# Designing an antibody Fv against TusB

The target is the sulfurtransferase complex subunit TusB from an unclassified Oleiphilus: MSTLHSINLPPSSKSDWETLINGLNDTDDVILIEDACYATTDLSLVNRILERIPHIYTLESDTLSRGLEPPLNKQVILCNYEMFVQLSCEHTKVISWTR

The starting binder is an antibody Fv: VH: QVQLQESGPGLVKPSETLSVTCTVSGGSISDAYDQWGWIRQPPGKGLEWIGSILGGKRKYYNPSLKSRVTISVDTSKNQFSLKLSSVTAADTAVYYCARARLLISTGGSNSLNFPFDHWGQGTLVTVSS VL: DIQMTQSPSTLSASVGDSVTITCRASQSISTVLAWYQQKPGKAPKLLIYKASSLQSGVPSRFSGSGSGTEFTLTISSLQPDDFATYYCQQASPFLQTFGQGTKLEIK

Predicted complex (target, then binder):
């Protein structure tokens, strides 16, 4: 069983982010959408996730519309909508972290 | 250029464990974009994916073989290995190791594709008493 | 689990012909598909990735098309070197299922 975690909450939603990270299995993936894309600038947060899973995906349209630069870390991948759909289809389930 | 070379015993007795090691040169088995796979081919038959390891960490297995398969990594030797337990004559095959690199392109359809672009030459493993 | 079914199993053709090999996935795989060529005693060689993208060094007479559940490999103006076995494959990180193969024989 594997889960795609989709999160739209900013890094300031600390309890949600802690719950997400503590619940990650090594078969899971994470996609950042909307204000969650700001997490790509928090190196500590990014490194905590990458200790558990090989990649973090960040939705390109949401990242660029917020004025965020493309990530320098190769393990943080700019992800378009087609890739998001593929990730959703290839995991057993999707969990949305939202308000 | 990435090169892969399989090694291991060519003969294994029934009920024992088949073991093959792949030595990689020209690339790191820990690269986060690379999957390192095991594929086998029984004589005169088609290709069967056994399992892969992504970035030296995340393992994927063919569900039909999962209960008998272990894939392991030795990053210091840049090697990955296959063990297949409780073998029978049906496990006689050429065993290939191969690299599949994540291809991300801009423009047009963009998806997570891991095609096997580099292959070892294969090693025949025969299961016989 | 996704099954990949190729047709035909065997195909006879002459040098100069054009041939098409079909691959069907039991569920949609988008464009997550690769094609391989294999000659006797040799490892498979990647021809096509992402359903339609030509691998570097592969002649342009090879082409791929399709998305979802139905894919084709077309070889135009067959050369003697093209008589081989061809495999399609779901190129997903989670499950990398091969088709059963299509043997292309000289007529």

HC and LC denote the antibody's heavy and light chains, and numbering runs sequentially along each chain shown. All structures here are computed, and every verdict on binding rests on a predicted score for the interface, with nothing measured.

The site spans several kinds of target surface. A loop and the start of a strand carry the acidic target residues D26, D28 and D29. Nearby loops present target P54, H55, K74 and Q75. Target strand residues Y57 and I77 offer nonpolar surface, as do M83 and L87 on a helix that also bears the polar E82, Q86 and E90.

In the starting model, CDR-H1 meets the loops around target H55 and K74, and CDR-H2 faces the acidic stretch and target P54. CDR-H3 lies across the strands and the helix, while CDR-L3 reaches target E90 and H91. Each trial mutates the running best and is compared with it.

## Trial 1: HC R58K

HC R58K leaves predicted binding about the same. In CDR-H2, HC R58 forms a salt bridge with target D29, hydrogen-bonds to the backbone of target D26 and D28, and rests against target T27 and P54. Lysine keeps all of this except the bond to target D26.

Elsewhere, HC K57 gains a hydrogen bond to the backbone of target L50, and HC R101 no longer sits close to the like charge of target K74. Either long, positive side chain seems to suit the acidic stretch. The starting design remains the running best.

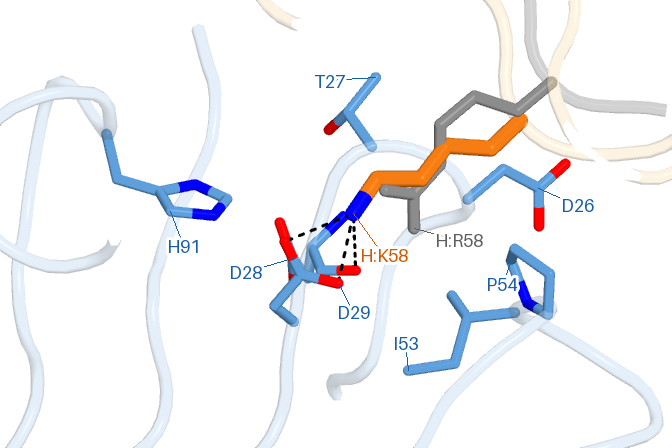
HC R58K beside target D26, T27, D28, D29 and P54, with the old side chain in gray, the new one in orange and target residues in blue. Throughout, dashed lines are the polar contacts of just the one model drawn; the description keeps to bonds found in a majority of the models.

## Trial 2: HC D31N/R58Y

With HC D31N/R58Y, the Fv is far less likely to bind, by the model. HC D31, in CDR-H1, has no steady contact with the target, whereas HC R58 supplies the salt bridge to target D29. The variant cannot be placed with confidence, so its contacts are unknown.

Tyrosine cannot replace a positive charge, which makes HC R58Y a plausible culprit. However, asparagine also removes a charge from CDR-H1, and this trial cannot separate the effects. Neither mutation is kept.

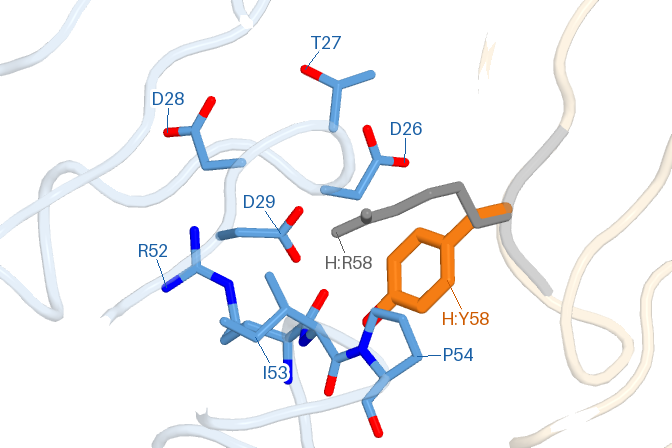
HC R58Y, with the variant laid onto the earlier design's pose, near target D26, D28, D29 and P54.

## Trial 3: HC R58K/N110F

HC R58K/N110F is predicted to impair binding severely. HC N110, in CDR-H3, only grazes target N80, E82 and M83, and the model finds no reliable binding position for the variant.

Because HC R58K alone is neutral, suspicion falls on the phenylalanine, at least in this pairing. A bulky ring may crowd the start of the target helix or change the shape of CDR-H3. The pair is discarded.

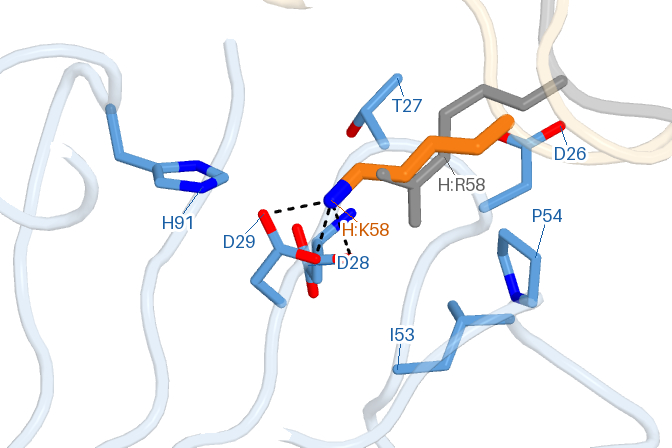
HC R58K and the surrounding target residues, including D26, D28, D29, P54 and H91.

## Trial 4: HC R58K/S111T

The HC R58K/S111T variant is predicted to bind more tightly. The lysine behaves as in trial 1, with the same accompanying changes at HC K57 and R101. In CDR-H3, HC S111 merely brushes target Q86, but threonine packs against target E82.

Since the lysine alone makes no clear difference, the gain points to HC S111T. Threonine keeps a hydroxyl suited to this polar part of the helix and adds a methyl group, which probably improves the fit. Its branching may also steady the loop. Both mutations enter the running best.

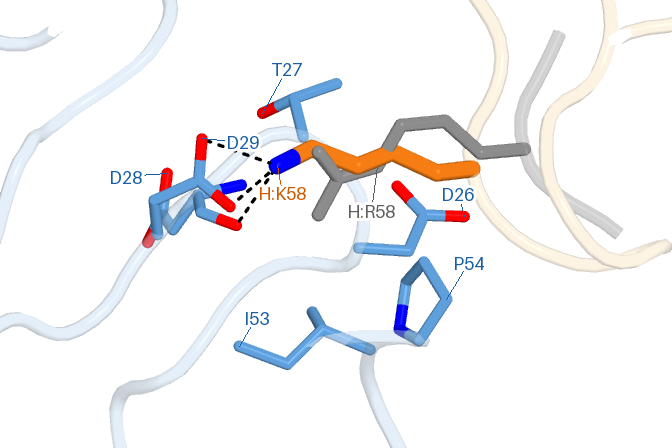
HC R58K shown with target D26, T27, D28, D29, I53 and P54.

## Trial 5: HC Y33W

By the score, HC Y33W is on a par with the running best. HC Y33, in CDR-H1, lies against target K74 and hydrogen-bonds to its backbone. Tryptophan loses that bond but spreads over target H55, K74 and I77. HC K59 also picks up a backbone-to-backbone hydrogen bond with target D26.

The broader packing and the new bond may roughly offset the lost one. With no clear gain, tyrosine stays.

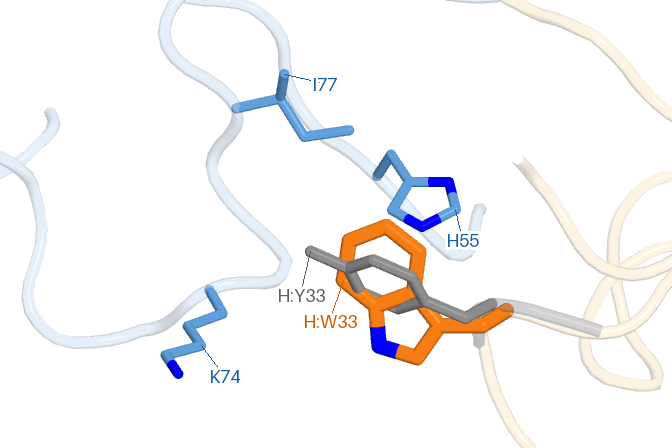
HC Y33W next to target H55, K74 and I77.

## Trial 6: HC L112F

HC L112F is predicted to bind much more weakly. HC L112, in CDR-H3, nestles among target Y57, M83, Q86 and L87, and its backbone hydrogen-bonds to target Q86. Phenylalanine keeps these same partners, and HC I104 even gains packing against target M83.

The contacts therefore do not explain the loss. One possibility is that a large, flat ring fits poorly between strand and helix, even while touching the same residues. Leucine is retained.

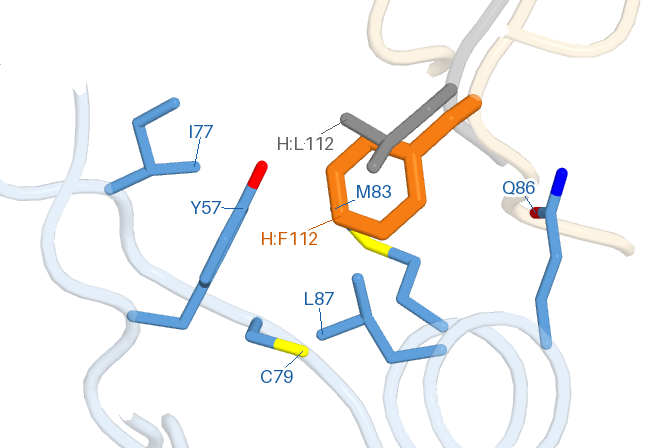
HC L112F among target Y57, I77, C79, M83, Q86 and L87.

## Trial 7: HC L112M

HC L112M is inferior by the score, though less so than the phenylalanine variant. Methionine also preserves the packing on target Y57, M83, Q86 and L87 and the backbone bond to target Q86. HC I104 again reaches target M83.

Once more, the contacts give no reason for the drop. Methionine is close to leucine in volume but unbranched and more flexible, which suggests that shape matters here as well as hydrophobicity. The running best is unchanged.

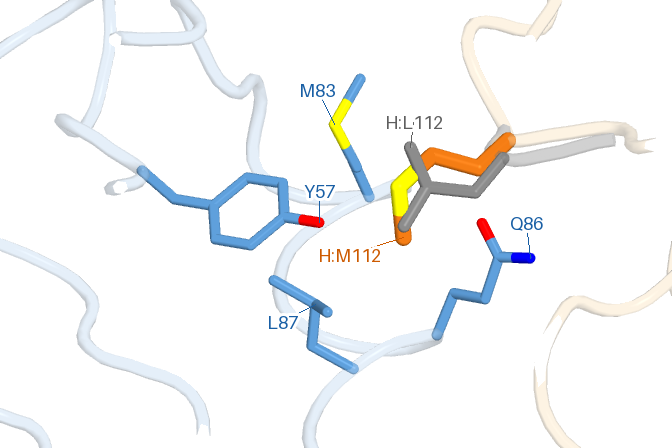
HC L112M with target Y57, M83, Q86 and L87.

## Trial 8: HC K58H

The model makes HC K58H less likely to bind. Histidine packs on target I53 and P54, but gives up lysine's salt bridge to target D29, its hydrogen bond to the target D28 backbone and its contact with target T27.

Histidine is shorter and mostly uncharged at neutral pH. Together with the near equivalence of arginine and lysine, this suggests that the position needs both reach and positive charge. The tyrosine in trial 2 is consistent with that reading, and lysine stays.

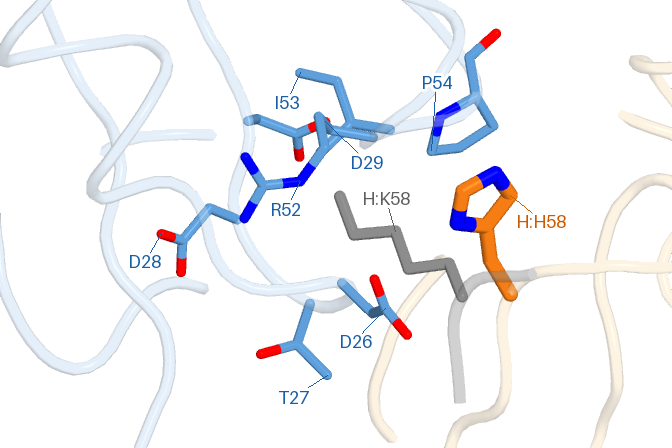
HC K58H near target T27, D28, D29, I53 and P54.

## Trial 9: HC L112N

A large loss of binding is predicted for HC L112N. Leucine's contacts with target Y57, M83, Q86 and L87 have nothing to be compared with, because the variant's placement is too uncertain.

Asparagine is roughly leucine-shaped but polar, and burying its amide against this largely nonpolar patch would probably be costly. The substitutions at HC 112 together imply a need for both hydrophobicity and a particular shape. The mutation is dropped.

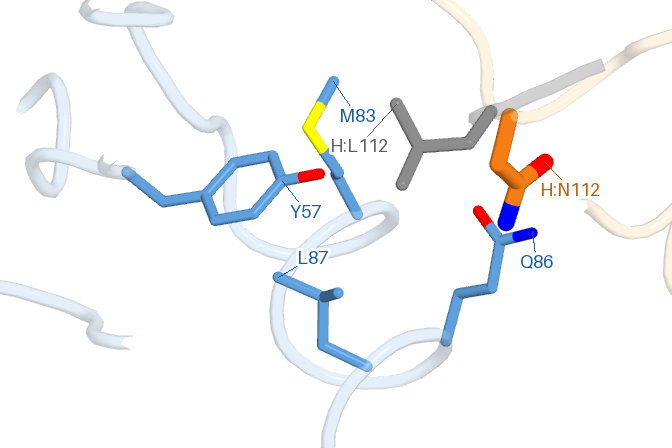
HC L112N, with the variant laid onto the earlier design's pose, beside target Y57, M83, Q86 and L87.

## Trial 10: LC F94G

LC F94G is predicted to improve binding. In the running best, this CDR-L3 phenylalanine packs on target L87, E90 and H91, while glycine makes only a glancing contact with target E90. The gains appear in CDR-H2, where HC K59 now packs on target D26 and forms both a salt bridge and a backbone-to-backbone hydrogen bond with it.

Removing the ring may let the Fv settle closer to the acidic loop, or glycine may allow CDR-L3 a more favorable conformation. A side chain can thus touch the target extensively without helping the prediction. LC F94G joins the running best.

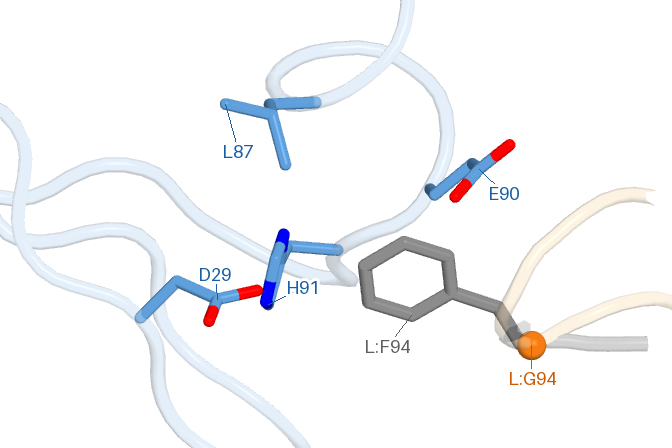
LC F94G with target D29, L87, E90 and H91.

## Trial 11: HC L102G

Predicted binding weakens sharply with HC L102G. HC L102, in CDR-H3, touches target H55 and I77 only lightly, and glycine has no lasting target contact. The losses extend further: HC K59 gives up its packing and salt bridge with target D26, and HC L112 no longer packs on target L87.

This leucine probably supports the shape of CDR-H3, which a flexible glycine would loosen. Sparse contact with the target does not make a residue dispensable. The leucine is kept.

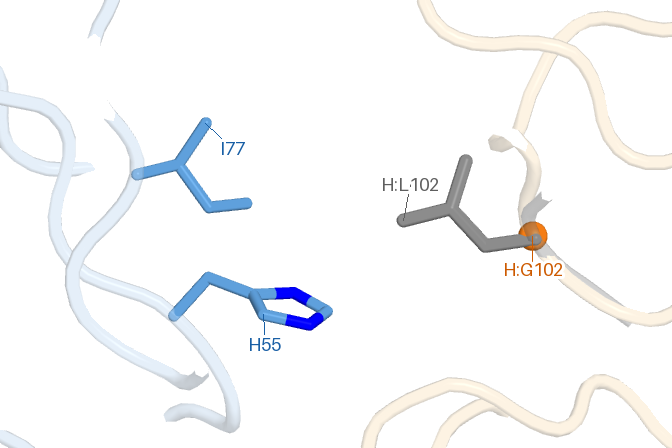
HC L102G beside target H55 and I77.

## Trial 12: HC I104T

The HC I104T variant is predicted to bind more weakly. HC I104, in CDR-H3, packs against I77 on a target strand, whereas threonine holds no steady contact. HC K59 also loses its packing, salt bridge and backbone bond with target D26.

Threonine keeps isoleucine's branching but is smaller and polar, so it is likely a poor partner for a hydrophobic side chain. The distant losses suggest that the Fv shifts as well. Isoleucine remains.

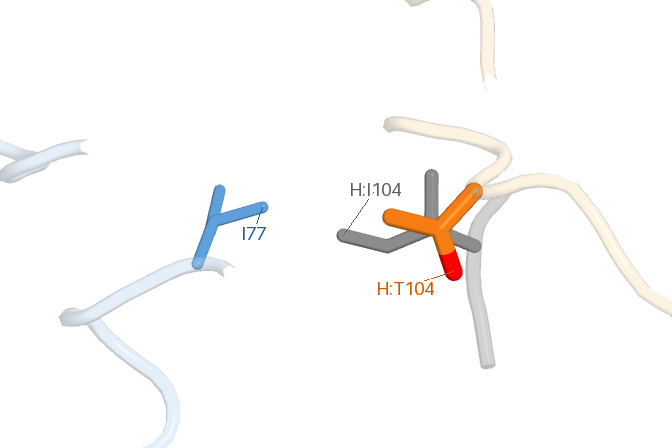
HC I104T and target I77.

## Trial 13: HC G108D

HC G108D makes no clear difference to predicted binding. Glycine at this CDR-H3 position does not engage the target consistently, and aspartate just skims target N80 and E82.

A negative charge near target E82 might be expected to repel, but the side chain seems peripheral enough to be tolerated. The mutation is not carried forward.

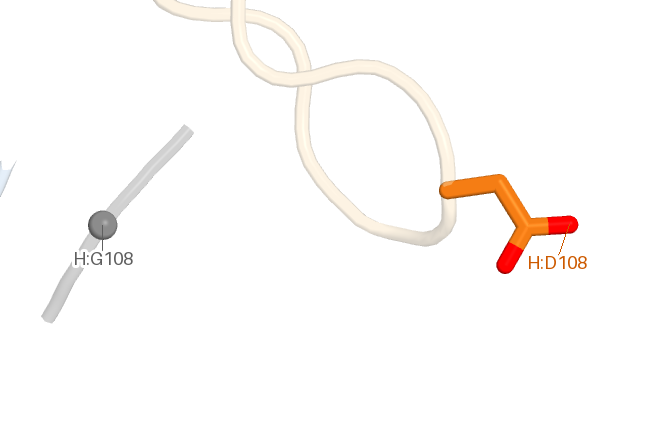
HC G108D, with the old binder laid onto the new pose and no target residue close enough to be drawn.

## Trial 14: LC S92N

LC S92N is superior by the score. In CDR-L3 of the running best, serine has only slight contact with target Q86 and E90, although it hydrogen-bonds to target E90 in the starting design. Asparagine forms a hydrogen bond with target Q86.

Its amide reaches further than serine's hydroxyl and can both donate and accept hydrogen bonds, which plausibly suits a glutamine partner. The mutation becomes part of the running best.

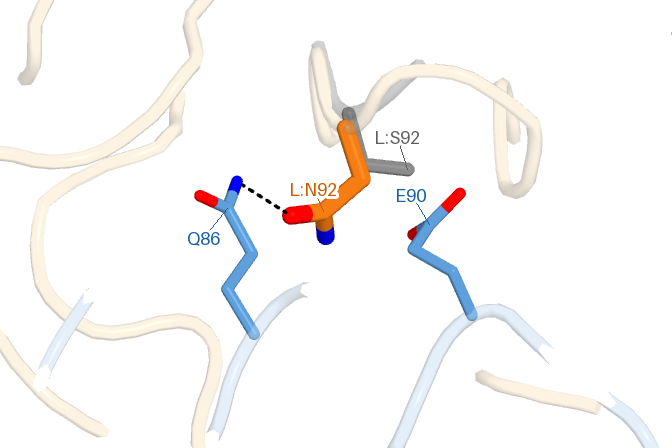
LC S92N next to target Q86 and E90.

## Trial 15: HC L54I/G108H

By the model, HC L54I/G108H is much less likely to bind. HC L54, in CDR-H2, packs on target P54 and H55, while isoleucine keeps only target P54. At HC 108, histidine makes the same marginal contact with target E82 that glycine now does. LC N92 gains packing on target E90.

These modest changes do not readily account for so large a drop. Isoleucine branches closer to the backbone and may fit less well, or histidine may disturb CDR-H3. Tolerance of aspartate at HC 108 does not clear histidine, so neither mutation can be blamed alone. Both are set aside.

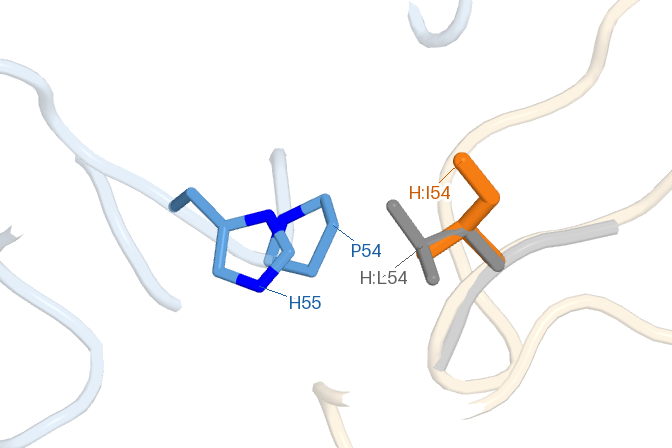
HC L54I against target P54 and H55.

## The overall best design

The best design comes from trial 14 and carries HC R58K/S111T and LC S92N/F94G: VH: QVQLQESGPGLVKPSETLSVTCTVSGGSISDAYDQWGWIRQPPGKGLEWIGSILGGKKKYYNPSLKSRVTISVDTSKNQFSLKLSSVTAADTAVYYCARARLLISTGGSNTLNFPFDHWGQGTLVTVSS VL: DIQMTQSPSTLSASVGDSVTITCRASQSISTVLAWYQQKPGKAPKLLIYKASSLQSGVPSRFSGSGSGTEFTLTISSLQPDDFATYYCQQANPGLQTFGQGTKLEIK

It is predicted to bind much more tightly than the starting Fv, and its interface is modelled with confidence. In this final model, HC S109 and LC S30 hydrogen-bond to target E82, and HC T111 packs on target E82 and Q86. The backbone of LC G94 hydrogen-bonds to target E90, with LC P93 and L95 packed against the same glutamate.

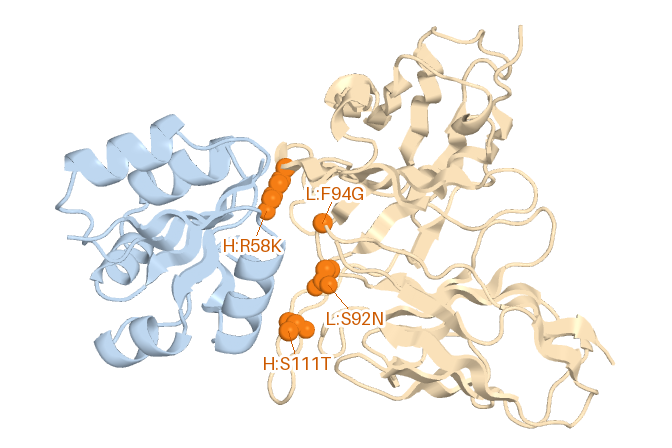
The whole final complex, with the target in pale blue, the binder in pale orange and the side chains that differ from the start as orange spheres.

## What the target wants from a binder

The predictions favor a well-fitted hydrophobic center. Leucine at HC 112 suits target Y57, M83, Q86 and L87, isoleucine at HC 104 meets target I77, and leucine at HC 102 probably supports their loop. Target K74 accepts tyrosine or tryptophan at HC 33. Leucine is the safer choice at HC 54, against target P54 and H55, though it is never mutated alone.

At the acidic stretch, the model favors long, positive side chains: lysine or arginine at HC 58 for target D29, with HC K59 pairing with target D26. Along the helix bearing target E82, Q86 and E90, it prefers compact residues, namely threonine at HC 111, asparagine at LC 92 and glycine at LC 94.

The predictions argue against phenylalanine, methionine or asparagine at HC 112, an uncharged ring at HC 58, and trimming HC L102 or I104. They also discourage phenylalanine at LC 94 and probably at HC 110, where the extra bulk seems to fit the target helix poorly.